# Fitting a nanobody to an aromatic patch with a charged border

The site on this DUF3283 family protein from Vibrio ostreicida posed a mixed chemical problem: a phenylalanine and a tryptophan on a helical surface, bordered by lysines, arginines and glutamates. A binder had to cover the rings while accommodating the charges beside them.

Target sequence: MSINLSRLAANEKNKIELDKRASFLVWKLREAKTGPDEIEQQAAKINDDGERTLFLESVAKYKRVMGVA

Starting nanobody: QVQLVESGGGLVQAGGSLRLSCAASGRTSSIQVTGWFRQAPGKEREIVGAIHRDLPETYYADSVRGRVTISRDYAQNTVYLQMNSLKPEDTAVYYCAAMDITRLRYSGGLTPSYYWGQGTQVTVSS

The predicted pose of the binder on its target:
């Protein structure tokens, strides 16, 4: 199966976007006391398994940075 | 360093509208989130809403949902809080905060870097 160069560029942009979404989500949990269900809800909207894993890894990272359980 | 200046506060009758402005200057390239907070006398500061520089998502607290809109003017480095259908319980000092939420901060705690404005008073009379 050949690698699609347009997909590679989109994948890199998606990684940056997923990290931004994770940071804002964790910030909202900390500052606005939104329920932890939002993490699962946002992850469920990500169809690609690799992207969903990256999103959840970023969430875990920002939880440590911001002191969120 | 980032400086924030709020403006647009004042006295307004219940049911009225106000638009607050938060003008940012300095090294703003590291700021990802700008939030609006308010503090009424004798109460803890509470979030009103927030906007992310690069995401379409905007957050609003339940107490103001449907009555406020946060928007941004990139050319002027200004974030706005449009408040409609104002109620006496909206009376507070309103602050904007600019936050770098992606940097790790080691100082005994894990806290994002916050820059705060001086605040602008909003008073809603019946």
């Amino acid at each position: 199966m050949s690698i699609n160069l347009s997909r590679l560029a989109a994948n890199e942009k998606n990684k940056i976007e997923l990290d931004k979404r994770a940071s804002f989500l964790v910030w909202k949990l900390r500052e606005a006391k939104t329920g932890p269900d939002e993490i699962e809800q946002q992850a469920a909207k990500i169809n690609d398994d690799g992207e969903r894993t990256l999103f959840l890894e970023s969430v875990a990272k920002y939880k440590r940075v911001m002191g969120v359980a | 360093q980032v400086q924030l200046v709020e403006s647009g506060g004042g006295l307004v009758q219940a049911g009225g509208s106000l638009r607050l402005s938060c003008a940012a200057s300095g090294r703003t390239s590291s700021i990802q989130v700008t939030g609006w907070f308010r503090q009424a006398p004798g109460k803890e500061r509470e979030i009103v809403g927030a906007i992310h520089r690069d995401l379409p998502e905007t957050y609003y607290a339940d107490s103001v949902r449907g009555r406020v809109t946060i928007s941004r003017d990139y050319a002027q480095n200004t974030v706005y809080l449009q408040m409609n259908s104002l109620k006496p319980e909206d009376t507070a000092v309103y602050y904007c905060a600019a936050m770098d939420i992606t940097r790790l901060r080691y100082s005994g705690g894990l806290t994002p870097s916050y820059y705060w404005g001086q605040g602008t008073q909003v008073t809603v009379s019946s």

All structures and effects here came from computed models and comparisons of their interfaces, with nothing measured. Numbering runs sequentially along each chain, without an antibody scheme. Every mutation was in the binder, and each trial was built on the incumbent, the best design up to that point.

## The Trp27 face and its flanks

Trial 1 was I51M/M99V. In CDR2, Ile51 had no consistent target contact, while Met99 in CDR3 lay against the target's Trp27. Relative to the starting design, the pair strengthened the predicted association and became the incumbent. Val99 still met Trp27, Met51 grazed the target's Phe24, and the binder's framework Phe37 now reached Trp27 and Glu31. The shorter residue at 99 may have let the framework settle closer, although neither mutation was tested alone.

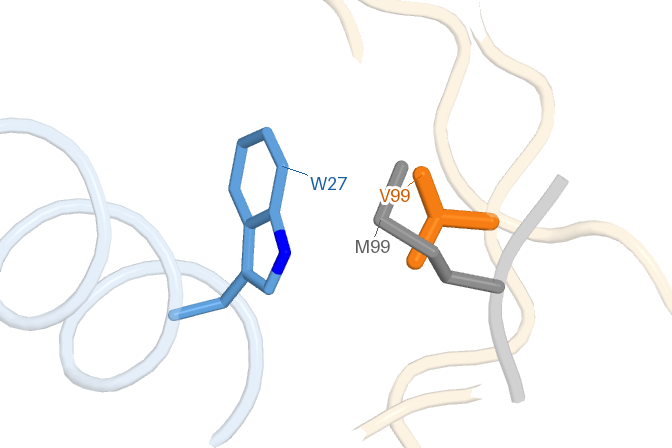
M99V beside the target's Trp27, with the old side chain gray, the new one orange and target residues blue. Here and below, any dashes link polar atoms that lie close in one sampled model; some don't hold up in repeat predictions, and the text doesn't count them.

Trial 2 was E57Y/T102M. Glu57 had touched the target's Phe24 and formed a salt bridge with Lys28; Thr102 had brushed Ser23 and Tyr62. From what the model said, the pair likely diminished binding severely. No reliable pose emerged, and losing the charge pair was one plausible cause.

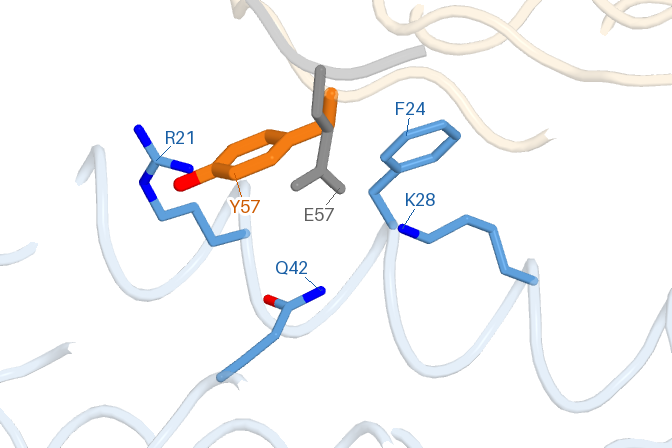
E57Y laid onto the earlier pose, with target Arg21, Phe24, Lys28 and Gln42.

Trial 3 was V33I/T111S. Val33 in CDR1 had rested on both target rings, Phe24 and Trp27, and Thr111 on Arg30. Carrying these, the binder was expected to attach about as firmly, so the incumbent stayed. Ile33 covered the same rings, Ser111 only skimmed the target's Arg30 and Val65, and the binder's Ile101 traded Ser23 and Trp27 for Met66. Small gains and losses may have cancelled.

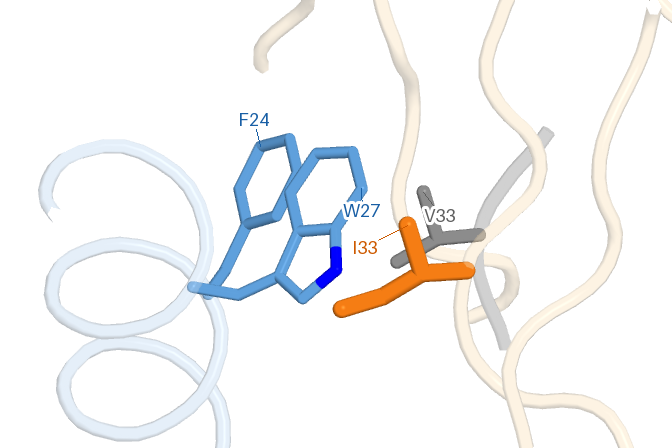
V33I with the target's Phe24 and Trp27.

Trial 4, V33L/V99W, replaced both valines lying on the target's Trp27. Relative to the incumbent, it weakened the predicted association. Leu33 retained both rings and Trp99 reached the target's Met66 as well as Trp27, but the binder's Ile47 lost Glu31. The added bulk perhaps propped the surfaces apart.

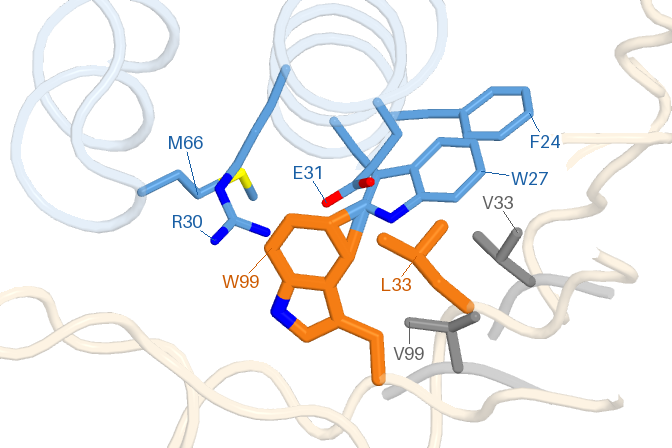
V33L/V99W with target Phe24, Trp27, Arg30, Glu31 and Met66.

Trial 5 was V33I/Y114Q. Val33 sat on the two rings, and Tyr114 in CDR3 hydrogen-bonded to the target's Trp27 and Glu31. By the model's account, the pair likely enhanced binding, and it became the incumbent. Ile33 kept its partners, while Gln114 hydrogen-bonded to Trp27 and Arg30. A flexible amide, able to donate and accept, plausibly suited this mixed-charge edge. Trial 3 pointed toward Gln114 as the source of the gain, though T111S could have masked a benefit from Ile33 there.

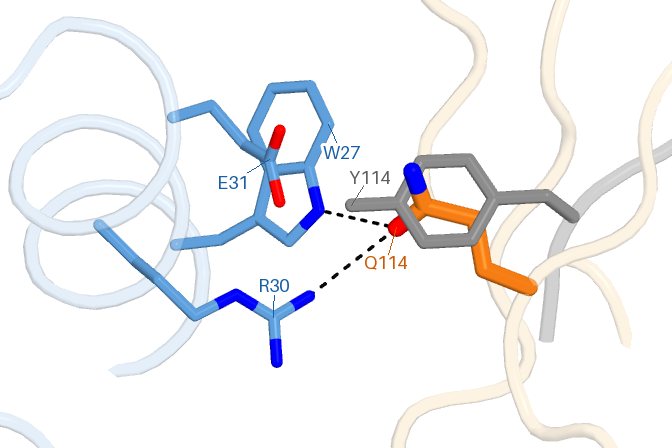
Y114Q with the target's Trp27, Arg30 and Glu31.

## Around the Phe24 and Trp27 rings

Trial 6 was A50Y, at a CDR2 alanine whose methyl touched both target rings. Carrying it, the binder was predicted to attach far less firmly. The pose changed, leaving Tyr50 against the target's Leu8. Apparently the original arrangement had no room for another ring.

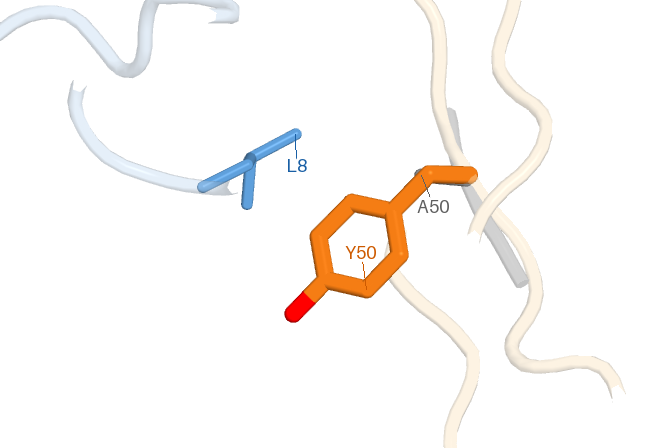
A50Y with the old binder laid onto the new pose, near the target's Leu8.

Trial 7, I33F, changed another residue spanning the target's Phe24 and Trp27. Relative to the incumbent, it weakened the modelled association. Phe33 added the target's Ser23 and the binder's Thr111 gained a hydrogen bond to Arg30, but its Leu55 came off Phe24. The larger side chain seemed to win its own contact at a neighbour's expense.

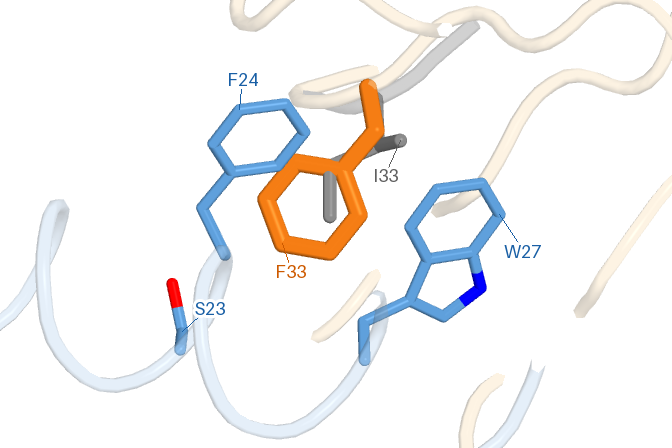
I33F with the target's Ser23, Phe24 and Trp27.

Trial 8 was G35E/Y59D. Gly35 had lain just within reach of the target's Trp27, and Tyr59 in CDR2 had covered Lys28 and Ala32. According to the model, the pair likely diminished binding greatly, and no dependable pose remained. Burying a carboxylate beside the indole and stripping away the tyrosine ring could each have been costly.

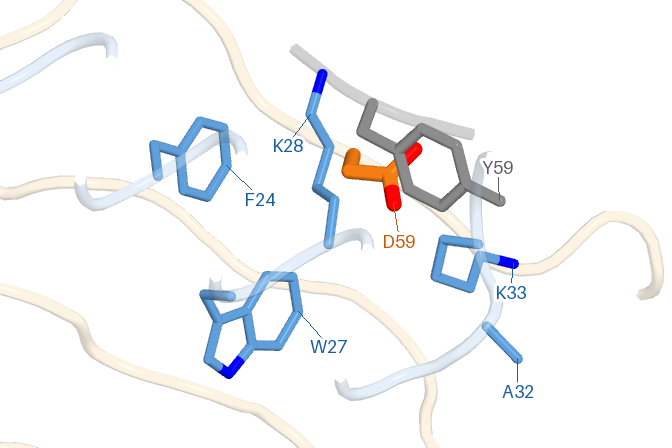
Y59D with target Phe24, Trp27, Lys28, Ala32 and Lys33.

Trial 9, A50P, returned to the alanine touching both rings. With proline there, the binder was expected to attach far less firmly, and the model could not place it with confidence. Proline lacks a backbone NH and may have distorted the strand. Together with A50Y, this suggested a tight site needing a small residue and an undisturbed backbone.

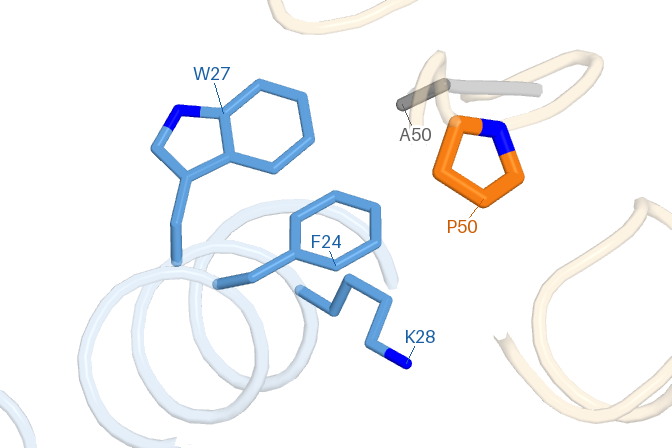
A50P laid onto the earlier pose, with target Phe24, Trp27 and Lys28.

## The Lys20 and Arg30 borders

Trial 10 was D54K/V99I. Asp54 in CDR2 had formed a salt bridge with the target's Lys20, and Val99 had touched Trp27. Relative to the incumbent, the pair sharply weakened the predicted association. Ile99 still met Trp27, but Lys54 lay against Lys20 with the bridge gone. Swapping attraction for repulsion was the likelier cause, though Ile99 could have contributed.

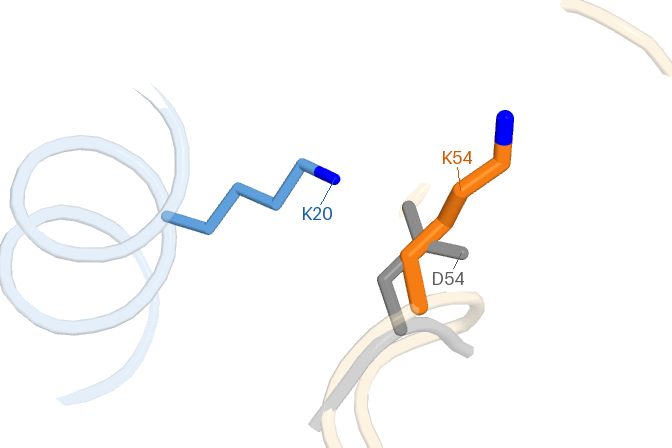
D54K beside the target's Lys20.

Trial 11, D54S/L104G, altered the same aspartate and a CDR3 leucine resting on the target's Val65 and Met66. From what the model said, it likely diminished binding. Ser54 hydrogen-bonded to Lys20, while Gly104 had no lasting contact; the binder's Ile101 and Leu110 picked up Met66 and Val65, respectively. These substitutes presumably fell short of a salt bridge and the leucine's own packing.

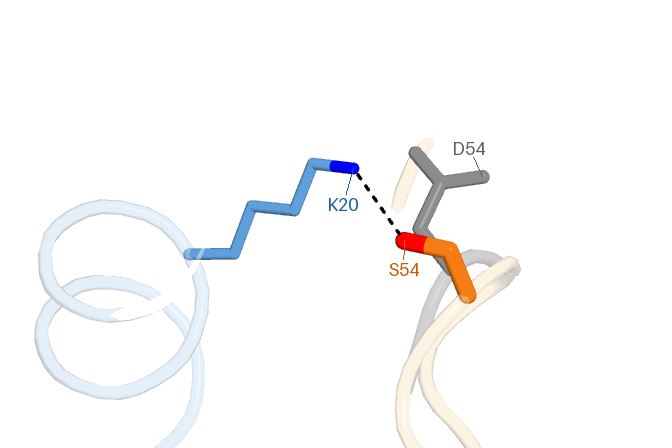
D54S beside the target's Lys20.

Trial 12 was M51I/Q114R. Met51 had only brushed the target's Phe24, whereas Gln114 had hydrogen-bonded to Trp27 and Arg30. Carrying both, the binder was predicted to attach much less firmly. The restored Ile51 still brushed Phe24. Arg114 formed a salt bridge with the target's Glu31, but lost the glutamine's hydrogen bonds and brought positive charge close to Arg30. Those costs probably outweighed the bridge, although the reversion at 51 may also have mattered.

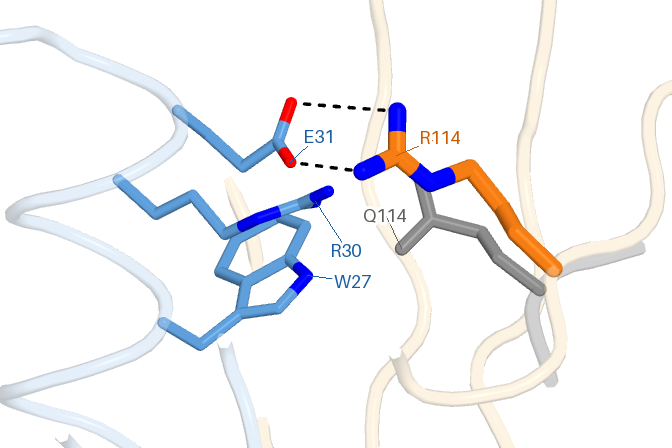
Q114R with the target's Trp27, Arg30 and Glu31.

Trial 13 was L55I/I101R. Leu55 had nestled among the target's Lys20, Arg21 and Phe24, and Ile101 against Ser23 and Tyr62. Against the incumbent, the pair greatly weakened the computed association. With no trustworthy pose to inspect, either altered branching at 55 or a positive charge replacing hydrophobic packing at 101 could have been responsible.

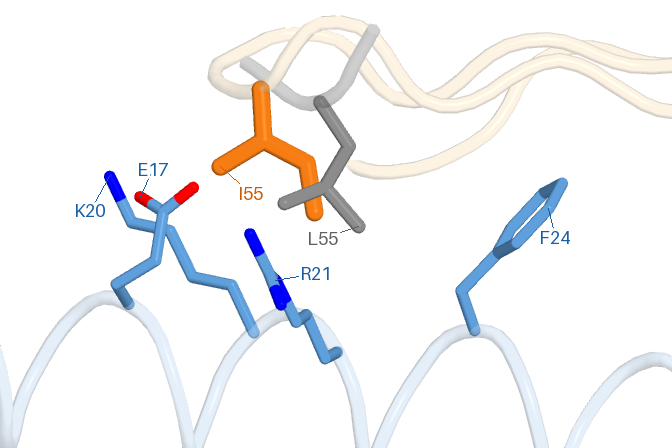
L55I with target Glu17, Lys20, Arg21 and Phe24.

Trial 14, D54Y/L55Y, replaced both the aspartate paired with the target's Lys20 and the leucine touching Lys20, Arg21 and Phe24. The model indicated that it likely diminished binding drastically, and offered no convincing pose. The tyrosines removed the negative charge and may have overfilled this corner.

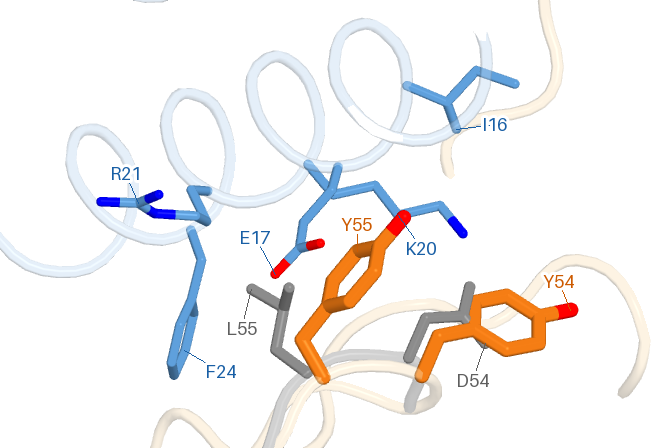
D54Y/L55Y laid onto the earlier pose, with target Ile16, Glu17, Lys20, Arg21 and Phe24.

## The Lys28 flank and the Val65–Met66 patch

Trial 15 was Y59N, at the tyrosine covering the target's Lys28 and Ala32. Carrying it, the binder was expected to attach far less firmly, and had no well-defined pose. As with aspartate in trial 8, a short polar side chain probably could not replace a broad ring lying along the lysine's hydrocarbon stem. Here no second mutation shared the blame.

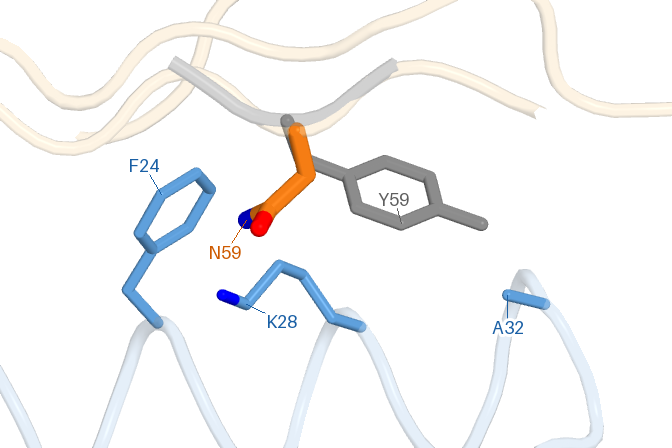
Y59N laid onto the earlier pose, with target Phe24, Lys28 and Ala32.

Trial 16 was I33S/R105D. Ile33 had covered the two target rings, and Arg105 in CDR3 had leaned on Val65. Relative to the incumbent, the pair severely weakened the predicted association, leaving the pose uncertain. Serine would cover the rings poorly, but the charge reversal at 105 was an equally open explanation.

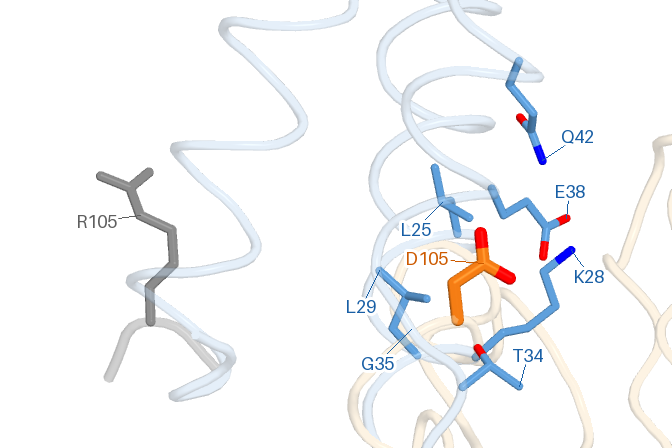
R105D laid onto the earlier pose, with target residues including Leu25, Lys28, Leu29 and Glu38.

Trial 17 was P112A. This CDR3 proline had touched the target's Arg30 and Met66 in the starting design, but held no persistent contact in the incumbent. From what the model said, the mutation likely enhanced binding, and it was kept. Ala112 met Met66, and the binder's Leu110 and Glu57 gained, respectively, contact with Lys61 and a salt bridge to Lys28, while its Ile47 lost Glu31. Releasing proline's backbone constraint may have let the loop settle against the target.

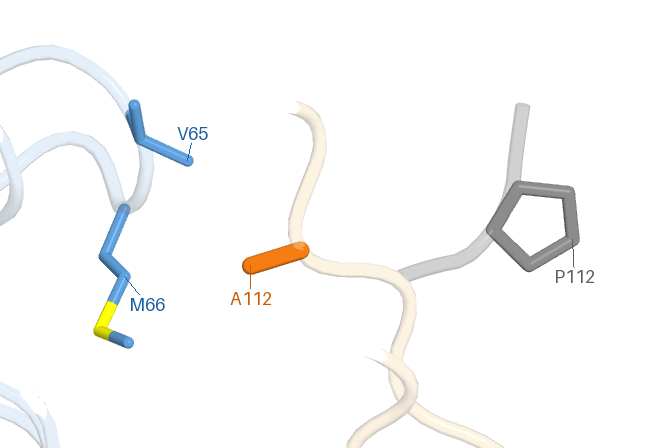
P112A with the old binder laid onto the new pose, beside the target's Val65 and Met66.

## The whole interface

The best design overall carried V33I/I51M/M99V/P112A/Y114Q. Its interface was modelled with confidence, and it was predicted to bind far better than the start.

Final nanobody: QVQLVESGGGLVQAGGSLRLSCAASGRTSSIQITGWFRQAPGKEREIVGAMHRDLPETYYADSVRGRVTISRDYAQNTVYLQMNSLKPEDTAVYYCAAVDITRLRYSGGLTASQYWGQGTQVTVSS

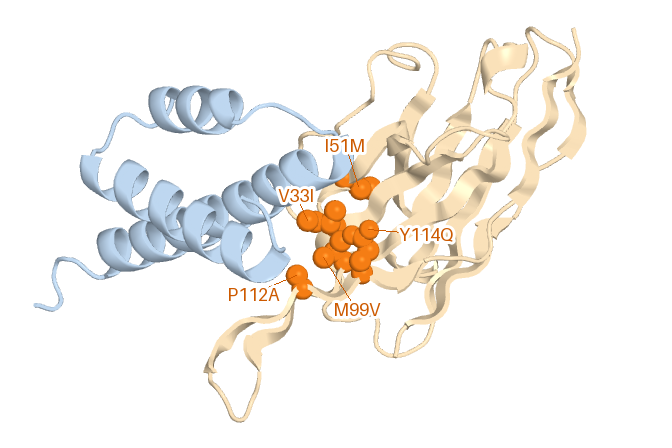
The final complex, with the target pale blue, the binder pale orange and the side chains differing from the start as orange spheres.

The predictions favored a close hydrophobic cover for the target's Phe24 and Trp27: isoleucine or valine at binder position 33, alanine at 50 and valine at 99, supported by His52, Leu55 and the framework's Phe37 and Ile47. Around that core they favored acidic residues at 54 and 57 facing the target's Lys20 and Lys28, tyrosine at 59 over Lys28 and Ala32, and a neutral glutamine at 114 bonding to Trp27 and Arg30. Along the target's Lys61, Tyr62 and Met66, the preferred design presented nonpolar Ile101, Leu110 and Ala112.

They disfavored aromatic bulk at binder positions 33 and 50, proline at 50 and a short polar residue at 59. On the less direct evidence of paired mutations, they also argued against tryptophan at 99 and positive charges facing the target's Lys20 or Arg30.